Designing an antibody Fv against a fatty acid kinase subunit A-like domain

The chemical problem at this site is a mixed surface. Its strands and loops place aromatic and aliphatic side chains among acidic, basic and small polar ones, so a binder must cover greasy patches without stranding the polar groups beside them. The target is a fatty acid kinase subunit A-like C-terminal domain-containing protein from a marine sediment metagenome, possibly just one domain of it.

Target sequence: MTRAKSAVKSIEITRAVRSTQIKGLKIKKKQAIGLLDGDLVTAGDKTTDVLNQVLAKLNLDEAEVITIYQGADTKPAEAEKVSSTIREQHPQLQVEVVNGGQPHYHYIVSVE

Starting Fv: VH: DVQLQESGPSLVKPSQTLSLTCSVTGDSSTIHFWSWIRKFPGNRLEYMGYVLGNGGANYNPSLKSRISITRDTSKNQYYLDLNSVTTEDTATYYCANLFGGYWGQGTLVTVSA VL: DIVLTQSPATLSVTPGNSVSLSCRASQSDFVILHWYQQKSHESPRLLIKAVSERVSGIPSRFSGSGSGTDFTLSINSVETEDFGMYFCQQEVIPKPTFGGGTKLEIK

This is the structural model for those sequences.
């Protein structure tokens, strides 16, 4: 049987490079935005709040592993705080934090 | 410095599986996102998908039913398998890390009877 | 999908003159746009990331800008080594996509 589908949910957290409006969401330059499987789903002031809002759209109790790829512009203490909160809320999840080093994307997250 | 190099057959028959390897050399310890992109005759570029450091993959929906991107961490290699090819899959195939702007040299694959 | 339309398809220029290459997005909702150069038989080379940030090692004659759905790559005083293909790329929404390219050639 060919495994042609993605079992992994992908989340990207970045800041808008300009003001725009997407699917009814007004987005200001430098505002944090969150994408789920390529679709913009939320925006806000803090990257960590936006990440939490995107995660809330998933059923993490059915997930086994979450991998958080920390971007080049994200401080390690912020990423650790994010991971600690997830571990407290979902103690069954395996949470991994990786220094991804990616530019512009404060977080890229895979959920399996 | 990171260097990427594609390898595999240059000629594949229709209905067969196109299988390519991306070999990575240099310090790739901070790079976790490995993509395949192809360039058709006429210079149109198409993103095909990526594989993550944990092995998870995400694919262009147009290819989702026939594509697989995988990795072998012991060999520092990443693989593209594209099933059921047609002449429209003739292209130059690149492996890349789009965040860092690292691209391989590209390999031309011709699909012909 | 976000469609990137590049214009002109071909741009002929005498070395020493300046040019602007256009990339227009189908929606105003981009977060990240990049510019690449690709010469014959070479891999794409990243020139400008995130609309306007020049990559280390890229000559200062290259610059990028954007407003609304309109993005521009400018080359001041084109040199003979600059001839080739130029692509724009958006990185995030809903998946990476590329423009059709502009060929910069000698007049």

Every structure here is modelled, and every effect on binding is a prediction rather than a measurement. Numbering runs sequentially along each chain, not by an antibody scheme. Binder residues are marked VH or VL, and unmarked residues belong to the target. Each candidate is built on the incumbent, the best design so far, and compared with it.

1. The first candidate combines VL I32F and VL P94M. VL Ile32, in CDR-L1, rests against His104 and Tyr105, while VL Pro94, in CDR-L3, only grazes Gly38. Set against the starting design, this variant is a stronger predicted binder and becomes the incumbent. The phenylalanine keeps both neighbours and adds Val17, the methionine lies along Asp37 and Gly38, and the Fv repositions with new CDR-L1 backbone hydrogen bonds to Arg18. Broader coverage probably helps, though neither edit can take sole credit.

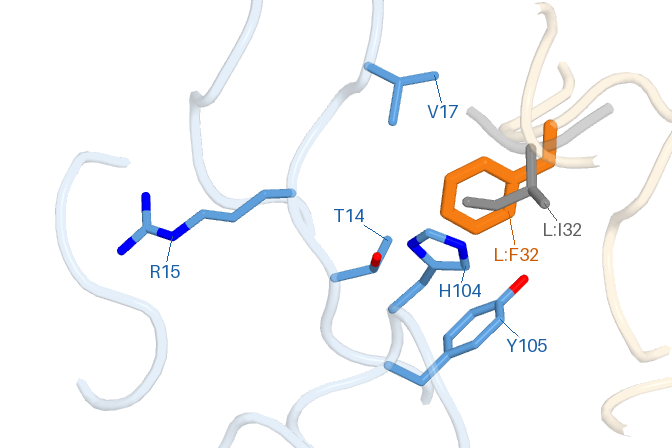
VL I32F near Val17, His104 and Tyr105, with the old side chain gray, the new one orange and target residues blue. Here and below, any dashes link polar atoms that lie close in one sampled model; the text follows the consensus of the predictions, so the two can differ.

2. VL E91L and VL I93V both fall in CDR-L3. VL Glu91 touches and hydrogen-bonds to Tyr105, and VL Ile93 contacts Glu12, Tyr105 and Ile108. The pair likely disfavors complex formation. The leucine retains just a backbone hydrogen bond to Tyr105, and the valine loses that ring despite gaining a backbone bond to Glu12. Thinner coverage of Tyr105 may be the cost.

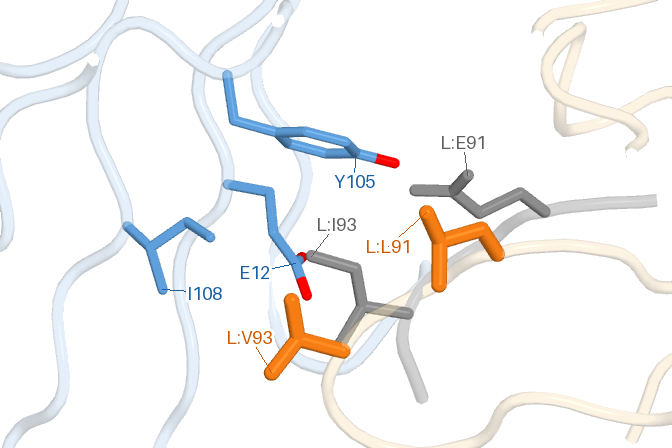
VL E91L and VL I93V beside Glu12, Tyr105 and Ile108.

3. Next come VH T30V and VL A50G. VH Thr30 brushes Asn99 and Gly100, and VL Ala50 brushes Val17 and His104. Following these edits, the target is expected to be bound worse than by the incumbent. The valine still skims Gly100, the glycine has no lasting contact, and VL Val31 loses its backbone bond to Arg18. Such faint contacts do not clearly explain the decline.

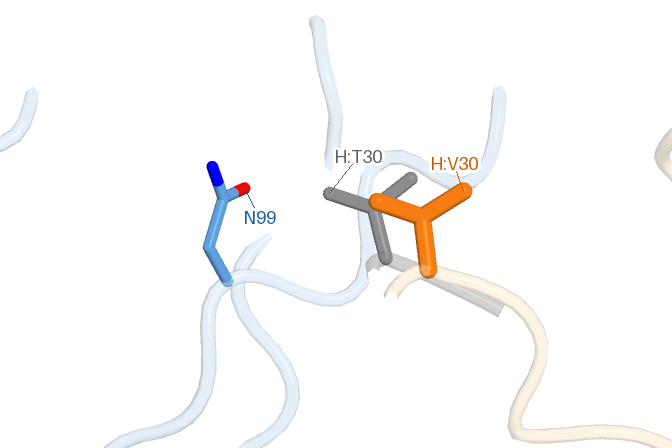
VH T30V next to Asn99.

4. This candidate pairs VH H32L with VL M94P. VH His32, in CDR-H1, sits against Tyr69, Val98 and Gly100 and hydrogen-bonds to the Asn99 backbone, while VL Met94 covers Asp37 and Gly38. Should the binder carry both edits, its predicted affinity falls. The leucine keeps only Tyr69 and the proline only Asp37. Leucine cannot replace the imidazole's hydrogen bond, a plausible loss, but the proline may contribute too.

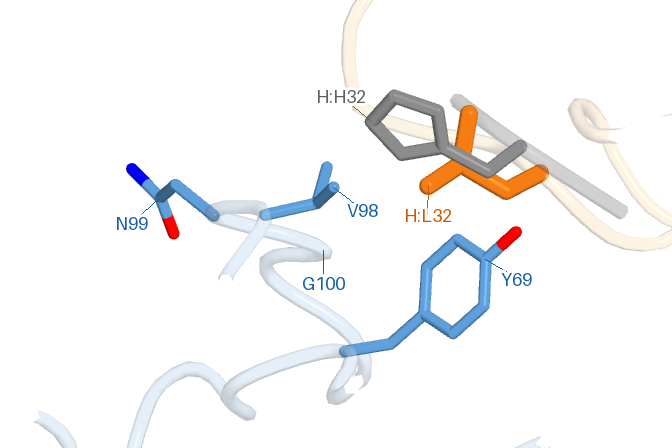
VH H32L among Tyr69, Val98, Asn99 and Gly100.

5. VH F99D alters the CDR-H3 residue that nestles against Gln102, Pro103, Tyr105 and Ile108. The variant is a far weaker predicted binder than the incumbent. Aspartate scarcely reaches Gln102 and Pro103, and VH His32 loses its hold on Val98 and Asn99. A short, charged side chain probably cannot fill this largely nonpolar spot.

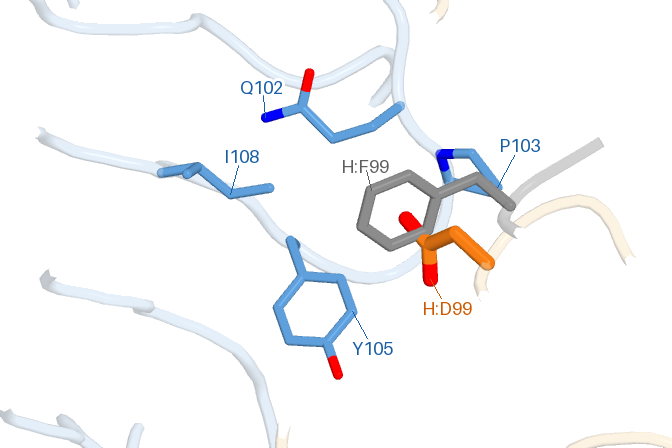
VH F99D with Gln102, Pro103, Tyr105 and Ile108.

6. VH G55Y puts a ring in CDR-H2, where glycine makes only glancing contact with Ala4. The edit likely favors complex formation, and this candidate becomes the incumbent. Tyrosine lies against Val8 and Glu112, and VH Leu52 gains Ser10 and Ser110. Covering more of this edge of the site apparently outweighs some lost VL contacts.

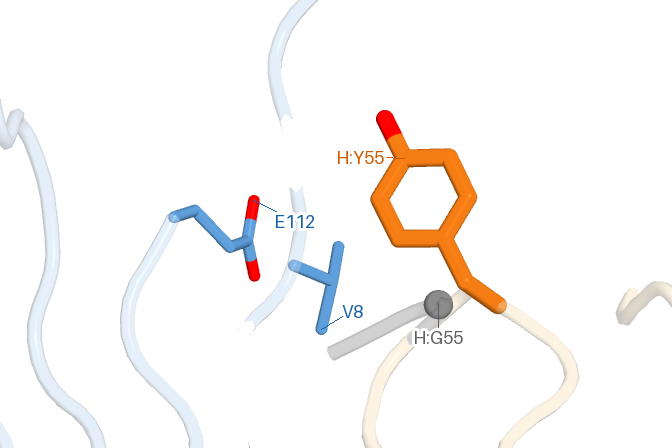
VH G55Y near Val8 and Glu112, with the old binder overlaid on the new pose.

7. VH Y55W enlarges the ring that touches Val8 and Glu112. Following this edit, the target is predicted to be bound about as well as by the incumbent, so tyrosine stays. Tryptophan trades Val8 for Lys5 and Ser6 and hydrogen-bonds to Glu112, while VL contacts with His104 and Tyr105 weaken. The position seems to accommodate either aromatic.

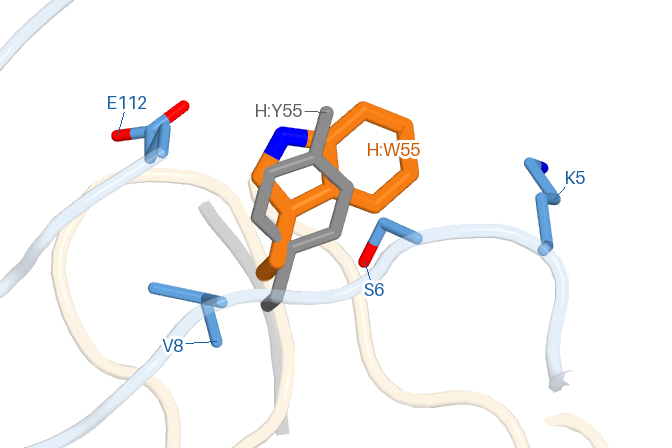
VH Y55W beside Lys5, Ser6, Val8 and Glu112.

8. VH F99W replaces the phenylalanine lodged among Gln102, Pro103, Tyr105 and Ile108. With this edit, computed affinity falls sharply. Tryptophan keeps only Ile108, the Fv shifts, and VH Phe33 comes away from Tyr69 and Gln102. Taken with the aspartate result, this suggests a spot that needs the right size as well as nonpolar character.

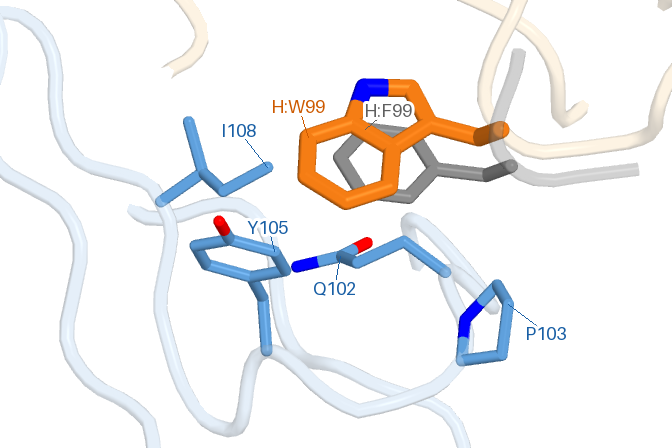
VH F99W with Gln102, Pro103, Tyr105 and Ile108.

9. VH F33L arrives with VL F32W. VH Phe33, in CDR-H1, spans Tyr69, Gln102 and Ile108, and VL Phe32 meets Val17, His104 and Tyr105. Against the incumbent, this is a much weaker predicted binder. The leucine hardly reaches Ile108, the tryptophan loses Tyr105, and the binding orientation changes. Both positions lose contacts, so the blame cannot be divided.

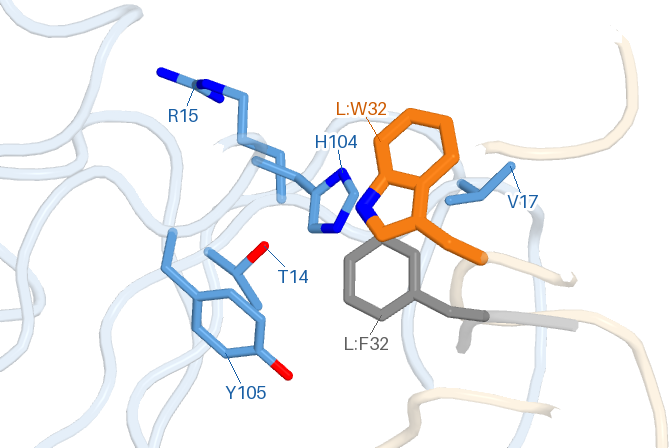
VL F32W near Val17, His104 and Tyr105.

10. VH L52N makes a CDR-H2 residue polar where leucine covers Ser10, Tyr69 and Ser110. The edit likely disfavors complex formation. Asparagine hydrogen-bonds to Glu112 but gives up the leucine's packing. An exposed hydrogen bond, competing with water, probably cannot repay that loss.

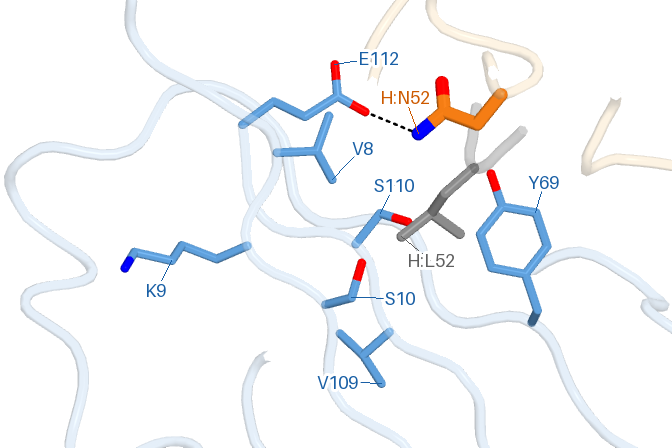
VH L52N among Val8, Ser10, Tyr69, Ser110 and Glu112.

11. VH F33S and VL F32L remove two rings, the first touching Tyr69, Gln102 and Ile108, the second Val17, His104 and Tyr105. Following these edits, the target is expected to be bound far worse than by the incumbent. The Fv moves and the serine makes no stable contact, whereas the leucine keeps its predecessor's partners. That casts suspicion on VH position 33, although no candidate changes it alone.

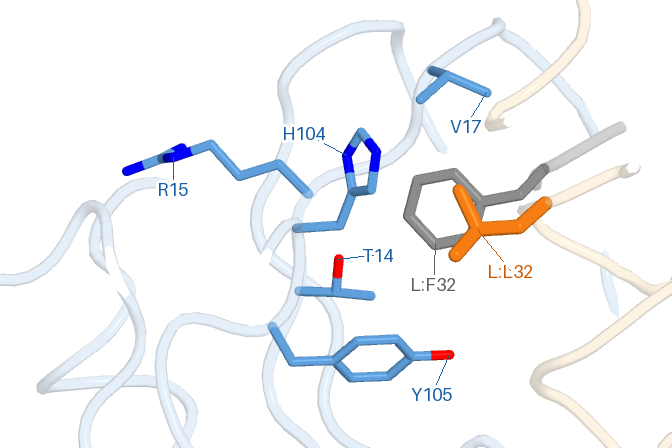
VL F32L near Val17, His104 and Tyr105.

12. VH G53L adds bulk where glycine just skirts Tyr69. Should the binder carry it, predicted affinity falls. The new residue's backbone hydrogen-bonds to Tyr69, but the Fv resettles, with VH Leu52 leaving Ser10 and Ser110 and VH Phe33 leaving Gln102. A side chain here may disturb how CDR-H2 seats.

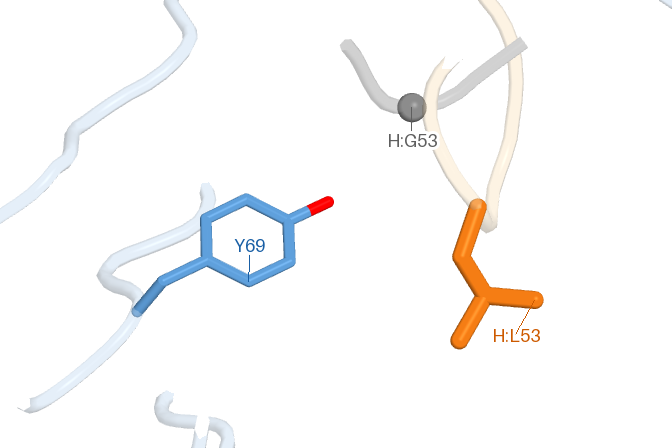
VH G53L next to Tyr69.

13. VL S28N and VL D29K sit together in CDR-L1. The VL Ser28 backbone hydrogen-bonds to Arg18 and Thr20, while VL Asp29 touches Ile22 and bonds to the Lys23 backbone. This variant is a weaker predicted binder than the incumbent. Asparagine still bonds to Arg18 and Thr20, but the new lysine lies against Lys23. Like-charge repulsion is a reasonable suspect, though it is not tested separately.

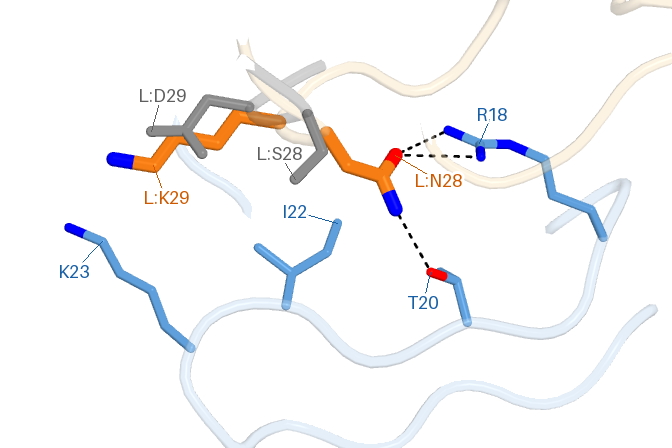
VL S28N and VL D29K by Arg18, Thr20, Ile22 and Lys23, with the old binder overlaid on the new pose.

14. VH G53R and VL S28R replace the glycine skirting Tyr69 and the serine whose backbone bonds to Arg18 and Thr20. Together they likely disfavor complex formation strongly. The VH arginine finds no consistent partner, and the VL arginine merely brushes Thr20, Gln21 and Ile22. VH Leu52 again loses Ser10 and Ser110, so bulk at VH position 53 and the lost CDR-L1 bonds may both matter.

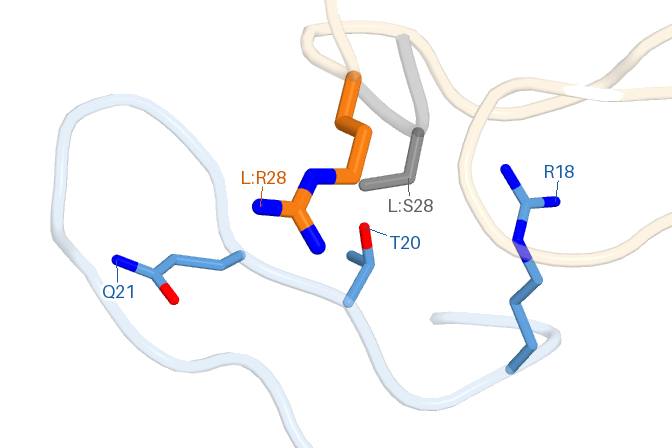
VL S28R beside Arg18, Thr20 and Gln21.

15. VH N54K changes a CDR-H2 asparagine that bonds to Thr67, Ser110 and Glu112 in the starting design but has no steady partner in the incumbent. Following this edit, the target is predicted to be bound better, and the candidate takes over as incumbent. Lysine runs along Val65, forms a salt bridge with Glu96 and bonds through its backbone to Glu112. Its length and positive charge appear to suit this acidic patch.

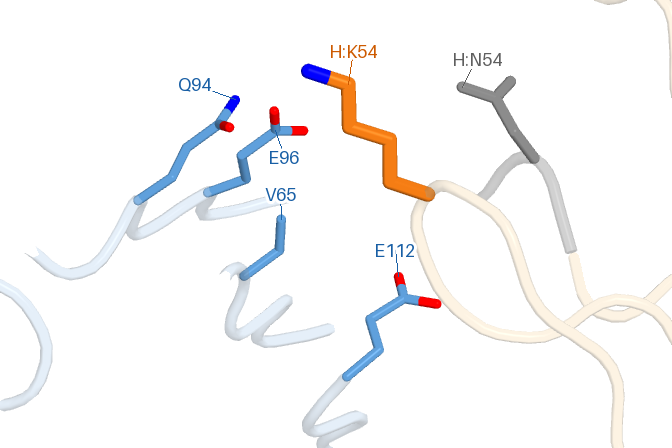
VH N54K among Val65, Gln94, Glu96 and Glu112, with the old binder overlaid on the new pose.

16. VL V31M lengthens a CDR-L1 residue that only grazes Val17. With this edit, computed affinity holds about steady, and the incumbent stays. Methionine contacts Ala16, Val17 and Thr20, and its backbone bonds to Arg18. The richer contacts do not explain why nothing is gained.

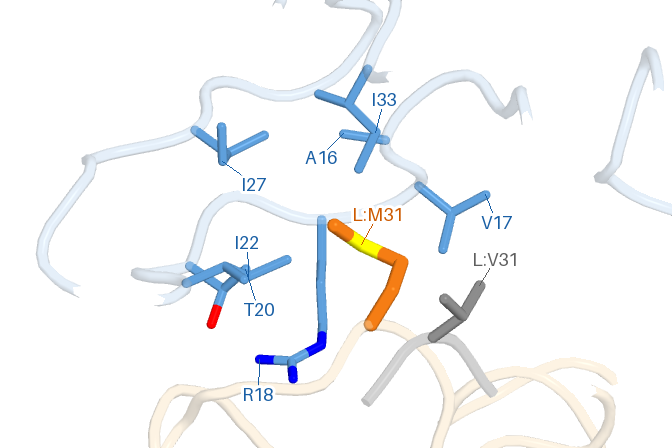
VL V31M near Ala16, Val17, Arg18, Thr20 and Ile22.

17. VL D29T removes the charge from a residue now leaning on Ile22. The variant is a roughly equivalent predicted binder and is not kept. The threonine backbone bonds to Arg18 as VL Ser28 lets go, and VL Phe30 picks up Ile22. The loop seems to redistribute its contacts without needing the acid.

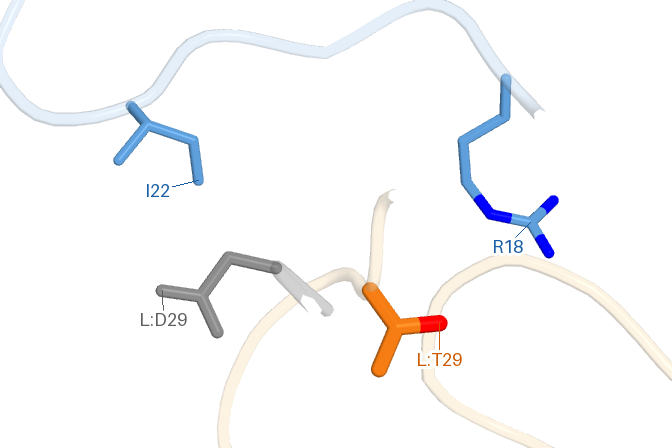
VL D29T beside Arg18 and Ile22.

18. VH Y55G strips away the tyrosine, which rests on Glu112 and bonds to it through the backbone. The edit likely disfavors complex formation by a large margin. Glycine has no lasting contact, the Fv reorients, and VH Leu52 loses Val8, Ser10 and Ser110. As the earlier edits here suggest, a ring probably helps seat the whole loop.

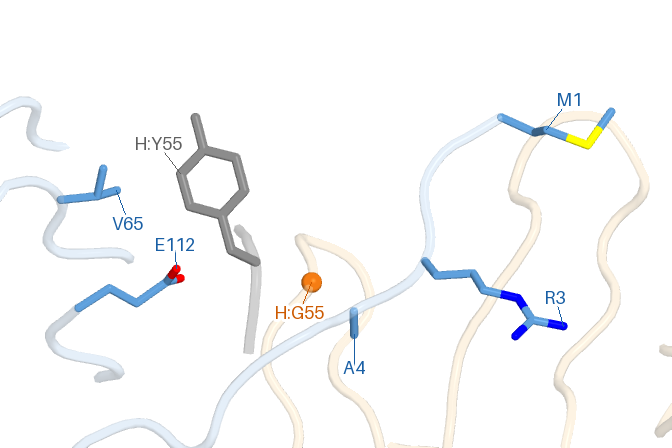
VH Y55G with Met1, Arg3, Ala4, Val65 and Glu112.

The best design overall is candidate 15, carrying VL I32F, VL P94M, VH G55Y and VH N54K. It is predicted to bind far better than the start, with a confidently modelled interface.

Final Fv: VH: DVQLQESGPSLVKPSQTLSLTCSVTGDSSTIHFWSWIRKFPGNRLEYMGYVLGKYGANYNPSLKSRISITRDTSKNQYYLDLNSVTTEDTATYYCANLFGGYWGQGTLVTVSA VL: DIVLTQSPATLSVTPGNSVSLSCRASQSDFVFLHWYQQKSHESPRLLIKAVSERVSGIPSRFSGSGSGTDFTLSINSVETEDFGMYFCQQEVIMKPTFGGGTKLEIK

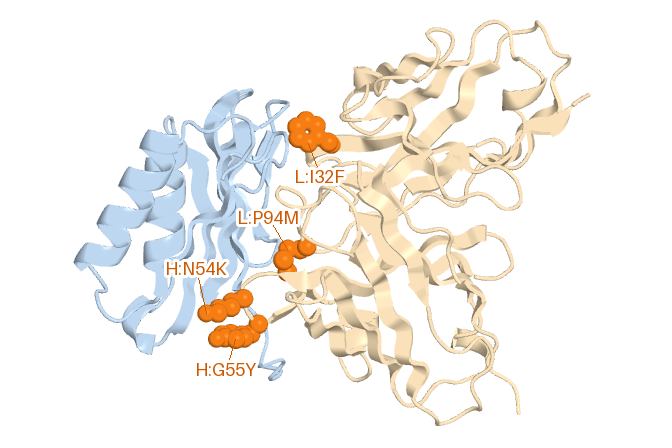
The whole final complex, with the target pale blue, the binder pale orange and side chains that differ from the start as orange spheres.

For this target, the predictions favor a ring-rich core, with phenylalanine at VH 99 against Gln102, Pro103, Tyr105 and Ile108. They also support keeping VH Phe33 and VH His32 by Tyr69, VL Phe32 by Val17 and His104, and VL Met94, though that evidence comes from paired edits. In CDR-H2 they favor nonpolar leucine at VH 52, glycine at VH 53, lysine at VH 54 reaching Glu96, and tyrosine or tryptophan at VH 55 against Glu112. CDR-L1 holds Arg18 through its backbone and tolerates some side-chain variation. The predictions argue against charge or extra bulk at VH 99, large side chains at VH 53, glycine at VH 55 and, more tentatively, positive charge beside Lys23 or thinner coverage of Tyr105.